Q: The target is Leucine-rich repeat-containing protein 15-like, from Strongyloidea.

Target sequence: MILQFFQFRVEPARGLHKLYSLVIKNARLPAFPDELFRHTPNLITLDITGNELRIEPYSMKSLRNLVQLDLSNNSIAFLTNTLVSLTNLNVLTMDNNKLTNIDFRRLPEQLTDLSLRNNFITTVHYVLHSARNLRRIDLSGNQLDFIAGSGSVNMLPPALKQVDLARNRISFIQEGALSQLENLTVLDLK

Starting minibinder: MKKKRSRISITPTNNGEQSEIILEWNGDDDEDEEAPIWFARLLRRILFNFDDGTVVPDYFEEE

Folding the sequences together gives this model.
Amino acid sequence: MILQFFQFRVEPARGLHKLYSLVIKNARLPAFPDELFRHTPNLITLDITGNELRIEPYSMKSLRNLVQLDLSNNSIAFLTNTLVSLTNLNVLTMDNNKLTNIDFRRLPEQLTDLSLRNNFITTVHYVLHSARNLRRIDLSGNQLDFIAGSGSVNMLPPALKQVDLARNRISFIQEGALSQLENLTVLDLK
Amino acid sequence: MKKKRSRISITPTNNGEQSEIILEWNGDDDEDEEAPIWFARLLRRILFNFDDGTVVPDYFEEE
Repeated sequence: MILQFFQFRVEPARGLHKLYSLVIKNARLPAFPDELFRHTPNLITLDITGNELRIEPYSMKSLRNLVQLDLSNNSIAFLTNTLVSLTNLNVLTMDNNKLTNIDFRRLPEQLTDLSLRNNFITTVHYVLHSARNLRRIDLSGNQLDFIAGSGSVNMLPPALKQVDLARNRISFIQEGALSQLENLTVLDLK
Repeated sequence: MKKKRSRISITPTNNGEQSEIILEWNGDDDEDEEAPIWFARLLRRILFNFDDGTVVPDYFEEE
């Protein structure tokens, strides 16, 4: 198997460079072969949902044209810096993983839509200027117990327009937490 | 007008569970599909080998 991938590295240059969408869904893969995504550098959309990944595939960092990524239904427990390299990524879905926290510095700058539904998130970490373009976040079905107003743990990125916090454990909203979200139009706390 | 879009869709089944492999590319000539077809066959082989360690007989859908 690994040897076949080394043979595959003799590049069929033009066909794979024209590939713009790839789905590898419900394959129960614990990992993808190293270098796989270097062979498909011009992908616009990638769906690798329903596998058993514990970490983002490292070769995804080469996908500079990627706009939409779905990593839902895997077993990812923490983010690495792999996603930061995806400078054109607008939409990231990581529903039904094993995340316990999210650090917005681990996300690419141009991200506008983030779904983290049904993880185990207790903590979000915001640093000034991170996630500057993030407009929509789905954190429903997690374990957050408060929302902070500024400069602290559980502060949300200020550009957000839509926030879903349904089915969390929110019992406290710090003063200023919602007013600092000056663009907010939709909030679900059910 | 319409750009030529080419697609491979494979739904391998192992132990009653269905996987999905879909490739889409912009193909203007016949050779544009050679590498995607090879890649799809390789991915399907990986799915069989990772799922149970057993070589599963070929079960292409027949229409």

A: Every structure and outcome here is predicted, and none is measured.

Q: The first binder mutant is Glu17Asn/Pro36Val/Leu42Gln/Ile46Tyr. The original residues meet target Arg28, Gly15, Phe8 and Phe5, respectively. What happens?

A: It ranks better and becomes the best design so far. The binder shifts, and Asn17 trades a salt bridge for a hydrogen bond to the target's Asn26 backbone. Val36 makes little contact, Gln42 keeps target Phe8, and Tyr46 spans target Phe5 and Pro33. Its ring may cover more nonpolar surface, though no replacement is tested alone.

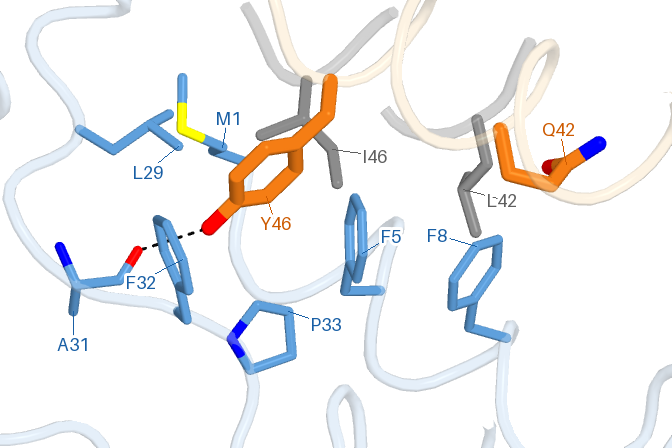
Ile46Tyr/Leu42Gln, with old side chains gray, new ones orange, and target residues including Phe5, Phe8 and Pro33 blue. These views use one predicted model apiece and draw its polar contacts as dashes; the text follows the consensus of the predictions, so the two can differ.

Q: Building on that, what about Glu24Ala/Val36Thr/Leu43Asp/Leu47Lys? Strand residue Glu24 pairs with target Tyr20 and Ser21, Val36 skims the surface, and the helix leucines touch target Ile24 and Leu29.

A: It ranks far worse, and the binder cannot be placed reliably. Putting charges against nonpolar side chains is a likely cause.

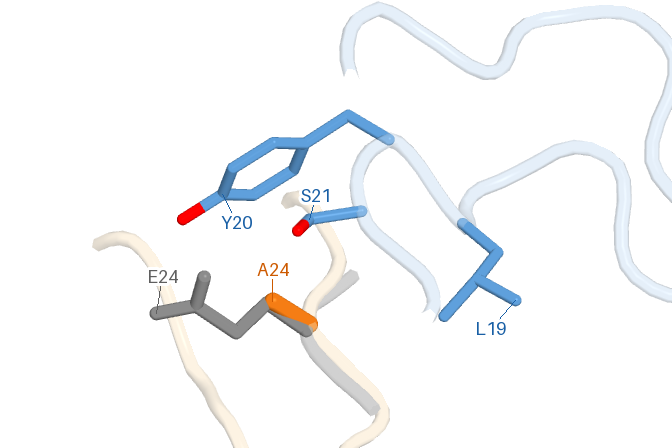
Glu24Ala beside target Tyr20 and Ser21.

Q: And Asn17Ser/Ser19Glu/Glu20Ala/Leu47Thr? Loop residues Asn17 and Ser19 hydrogen-bond to target Asn26, Glu20 pairs with target Lys25, and Leu47 meets target Leu29.

A: This is predicted to weaken binding greatly. Ala20 keeps the backbone pairing, but the binder shifts, both loop bonds vanish, and Thr47 meets target Ala27 instead. Those lost anchors may add up.

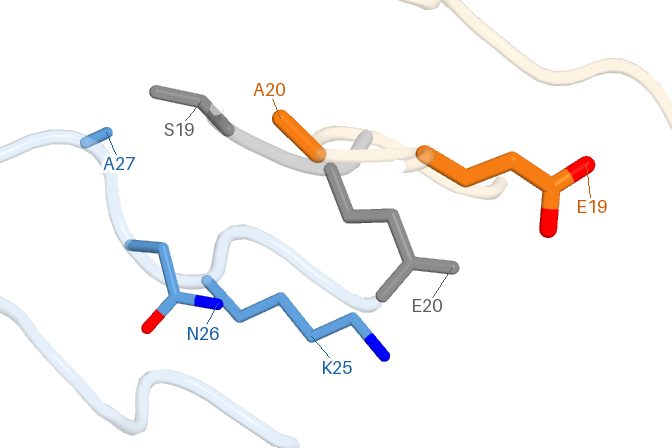
Glu20Ala/Ser19Glu near target Lys25 and Asn26.

Q: What of Trp25Tyr/Asn26Tyr, in the strand? Trp25 lies against target Lys18 and Leu19, and Asn26 meets target Lys18 and Tyr20.

A: It ranks about the same and is not kept. Tyr25 retains only target Leu19, while Tyr26 preserves both contacts. Its bond to target Lys18 uses the backbone, which may explain the tolerance.

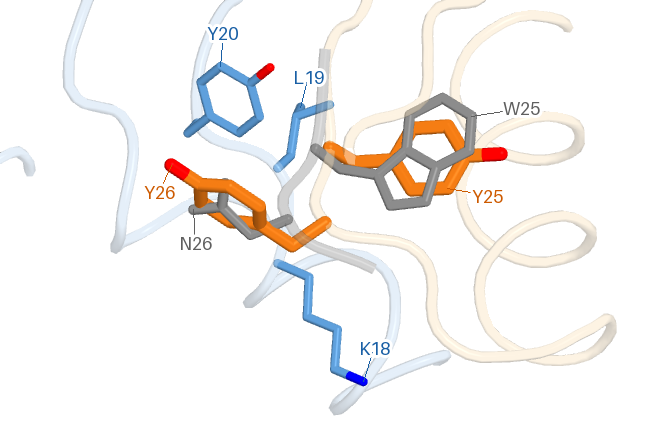
Trp25Tyr/Asn26Tyr with target Lys18, Leu19 and Tyr20.

Q: How does Ser19Met/Glu24Trp fare? The old side chains hydrogen-bond to target Asn26 and Ser21, respectively.

A: It is computed to be strongly unfavorable. Met19 rests on target Asn26 and Ala27, and Trp24 keeps the strand pairing, but both side-chain bonds disappear. Bulk seems a poor substitute.

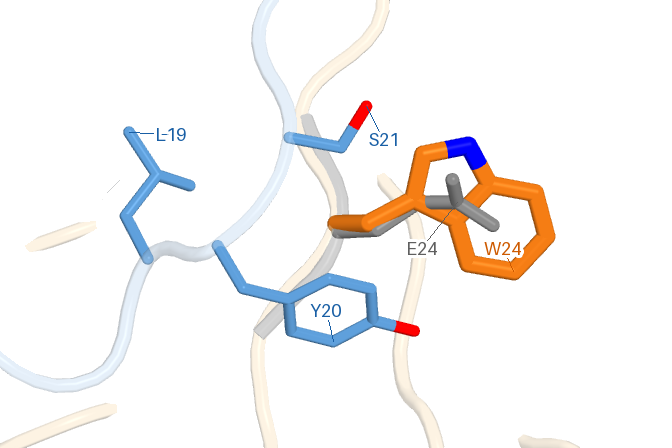
Glu24Trp next to target Tyr20 and Ser21.

Q: Next is Glu20Leu/Leu23Lys/Asn26Ser/Asp32Gln. Glu20 and Asn26 pair with the target backbone, Leu23 touches target Leu19 and Leu22, and helix residue Asp32 forms a salt bridge with target Lys18.

A: The mutant ranks far worse, with no dependable bound arrangement. Placing lysine against leucines and removing the bridge's negative charge could both contribute.

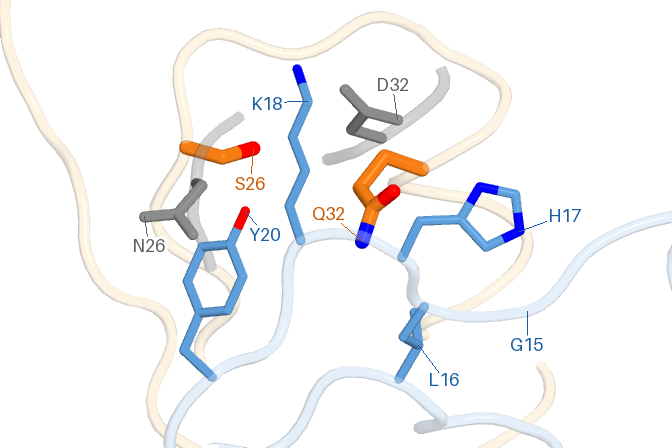
Asp32Gln/Asn26Ser near target Gly15, Lys18 and Tyr20.

Q: What about Asn17Glu/Ile22Leu/Glu31Val/Leu47Met? In order, these positions contact target Asn26 and Arg28, Val23, Arg14, and Leu29.

A: It is predicted to weaken binding sharply. Glu17 bridges to target Arg28, and Leu22 and Met47 keep their partners, but Val31 exchanges a salt bridge for contact with target Lys18. The binder shifts and its Asn26 loses backbone pairing, suggesting a loosened strand end.

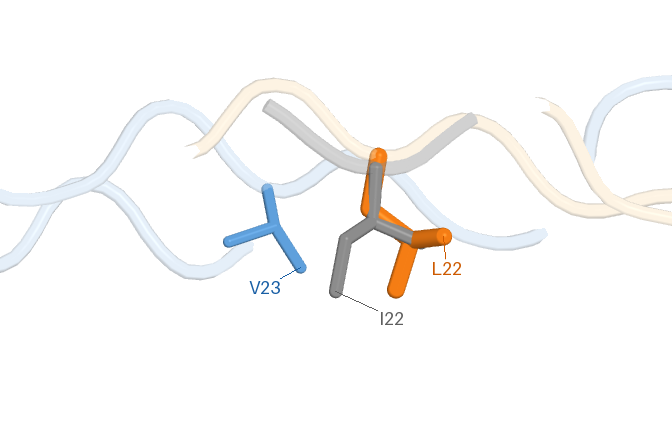
Ile22Leu beside target Val23.

Q: And Glu20Arg/Glu24Met? Both glutamates pair with the target strand, and Glu24 adds a side-chain bond to target Ser21.

A: It ranks worse. Backbone pairing survives, but methionine cannot supply that extra bond. Alanine and tryptophan also remove the carboxylate, so it may matter, though each comes with other replacements.

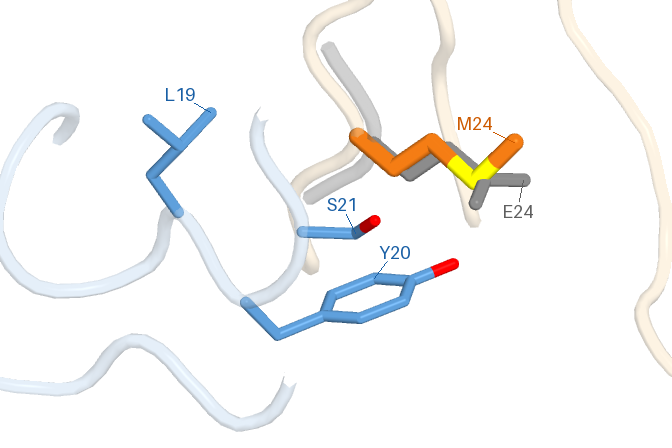
Glu24Met with target Tyr20 and Ser21.

Q: How about Asn17Glu/Trp25Phe/Glu31Ala/Leu47Val? Asn17 bonds to target Asn26, Trp25 touches target Lys18 and Leu19, Glu31 bridges to target Arg14, and Leu47 meets target Leu29.

A: This is computed to be very unfavorable. Phe25 and Val47 keep their partners and Glu17 bridges to target Arg28, but Ala31 makes no lasting contact. The binder shifts and also loses its Asp32 salt bridge, so the cost may be spread around.

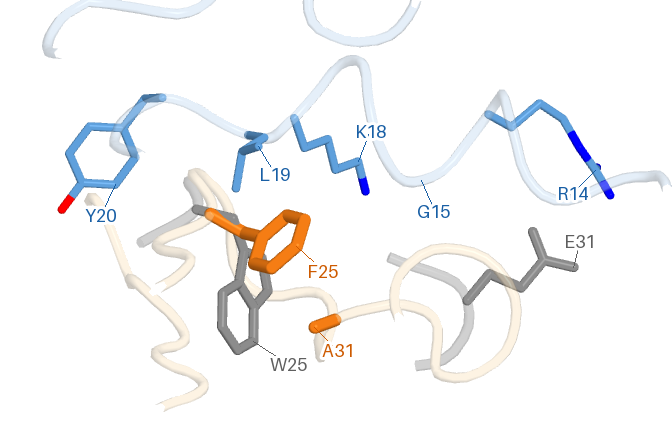
Trp25Phe/Glu31Ala near target Arg14, Lys18 and Leu19.

Q: What does Ile21Trp/Leu23Trp do? In the strand, Ile21 grazes target Val23, and Leu23 sits against target Leu19 and Leu22.

A: It ranks far worse, although Trp21 reaches target Ile24 and Ala27 and Trp23 keeps both leucines. The contacts offer no clear explanation; two large rings may crowd the interface.

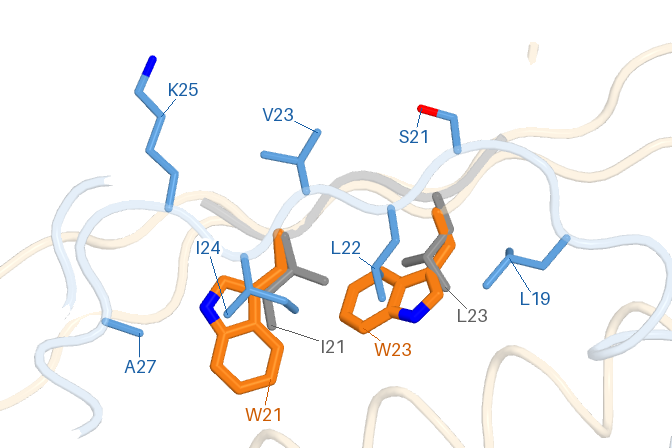
Leu23Trp/Ile21Trp among target Leu19, Leu22, Ile24 and Ala27.

Q: And Ile21Val/Ile22Val? Both isoleucines meet target Val23, Ile21 only lightly.

A: Predicted binding is essentially unchanged, and the mutant is set aside. The valines make the same contacts, probably because they are also branched, nonpolar and suited to strands.

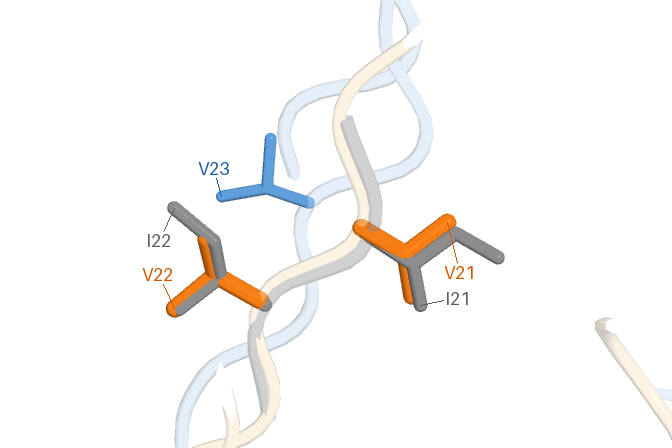
Ile22Val/Ile21Val beside target Val23.

Q: What about Phe39Tyr/Leu43Gln, in the helix? Phe39 touches target Phe8, Leu16, Leu19, Leu36 and Thr40, and Leu43 touches target Ile24.

A: It is predicted to weaken binding greatly. Tyr39 bonds to the target's Leu36 backbone but loses target Phe8, while Gln43 moves to target Leu36. Polar groups probably suit this greasy patch poorly.

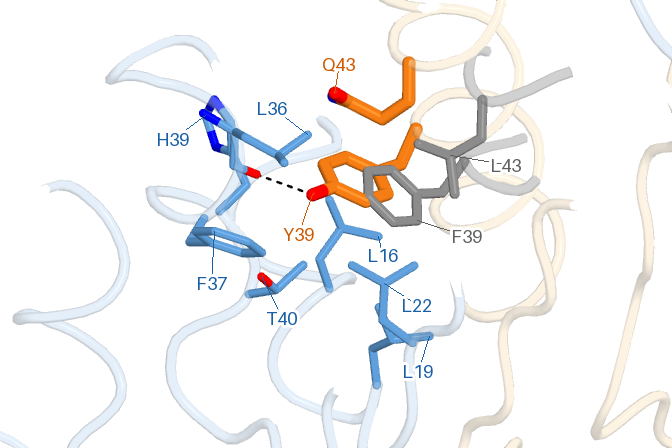
Phe39Tyr/Leu43Gln facing target Leu16, Leu36 and Thr40.

Q: How does Ala35Glu/Asp51Asn compare? Also in the helix, Ala35 touches target Pro12 and Gly15, while Asp51 has no consistent partner.

A: It is computed to be favorable and becomes the best design so far. Glu35 rests on target Ala13 and hydrogen-bonds to the backbone of target Arg14 and Gly15; Asn51 just brushes target Ala27. A carboxylate accepting bonds from backbone amides could explain the gain, but neither replacement is isolated.

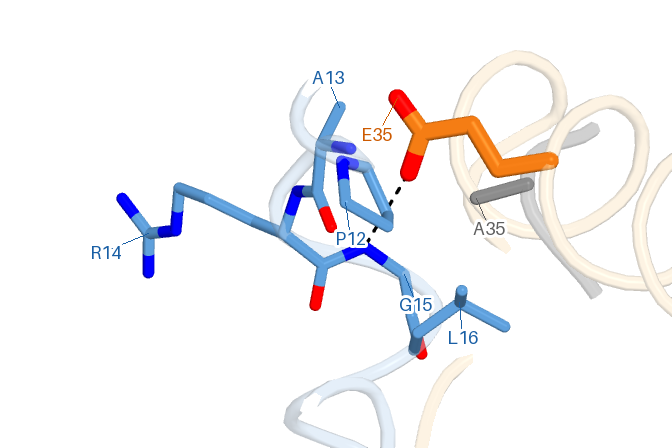
Ala35Glu with target Ala13, Arg14 and Gly15.

Q: From there, what about Arg5Lys/Trp38Glu? Strand residue Arg5 touches target Tyr20, and helix residue Trp38 touches target Phe8.

A: It ranks about level and is not carried forward. Lys5 keeps its partner, while Glu38 loses contact. Binder Leu43 now reaches target Phe8, perhaps compensating.

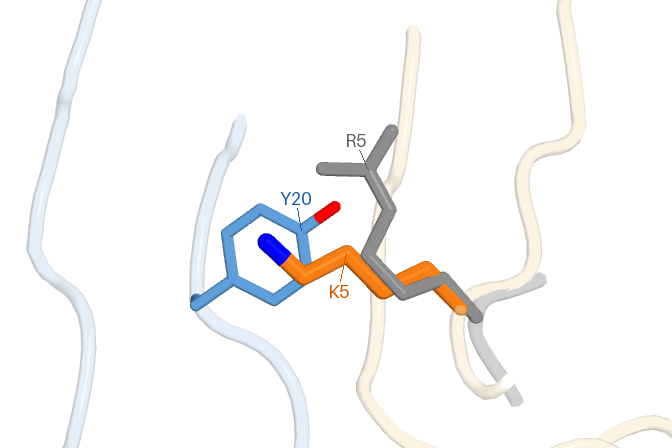
Arg5Lys beside target Tyr20.

Q: And Arg5Phe/Asp32Glu/Glu35Asp/Val36Thr? Arg5 touches target Tyr20, Asp32 bridges to target Lys18, Glu35 bonds to target Arg14 and Gly15, and Val36 makes only glancing contacts.

A: It ranks far worse. Phe5 loses contact, Glu32 swaps its salt bridge for bonds to the target's His17 and Lys18 backbone, and Asp35 and Thr36 scarcely reach the target. Both acids keep their charge, so side-chain length may matter.

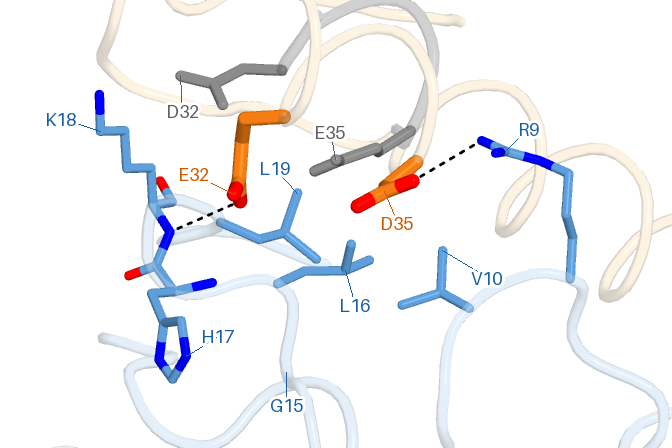
Asp32Glu/Glu35Asp near target Gly15, Leu16, His17 and Lys18.

Q: Which design is best overall?

A: The one carrying Glu17Asn/Ala35Glu/Pro36Val/Leu42Gln/Ile46Tyr/Asp51Asn. It ranks far better than the start, and its interface is predicted with confidence.

Final sequence: MKKKRSRISITPTNNGNQSEIILEWNGDDDEDEEEVIWFARQLRRYLFNFNDGTVVPDYFEEE

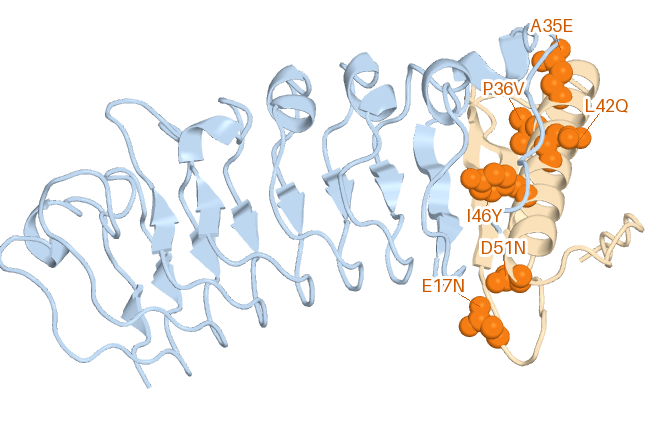
The final complex, with the target pale blue, the binder pale orange, and side chains that differ from the start as orange spheres.

Q: What does this target want from a binder?

A: The predictions favor a strand whose positions 20, 22, 24 and 26 pair with the target backbone between Lys18 and Lys25. Beside it, they favor nonpolar binder residues Leu23, Phe39, Leu43, Leu47 and Phe50, with Tyr46 covering the patch around target Phe5 and Pro33.

At the edges, they favor polar side chains of suitable reach: Asn17 for target Asn26, Glu24 for target Ser21, Asp32 for target Lys18, and Glu35 for the target backbone at Arg14 and Gly15.

They disfavor charged or polar replacements at binder positions 23, 39, 43 and 47, paired tryptophans at 21 and 23, and trading hydrogen bonds for bulk. Because every mutant combines replacements, each single-position preference remains an inference.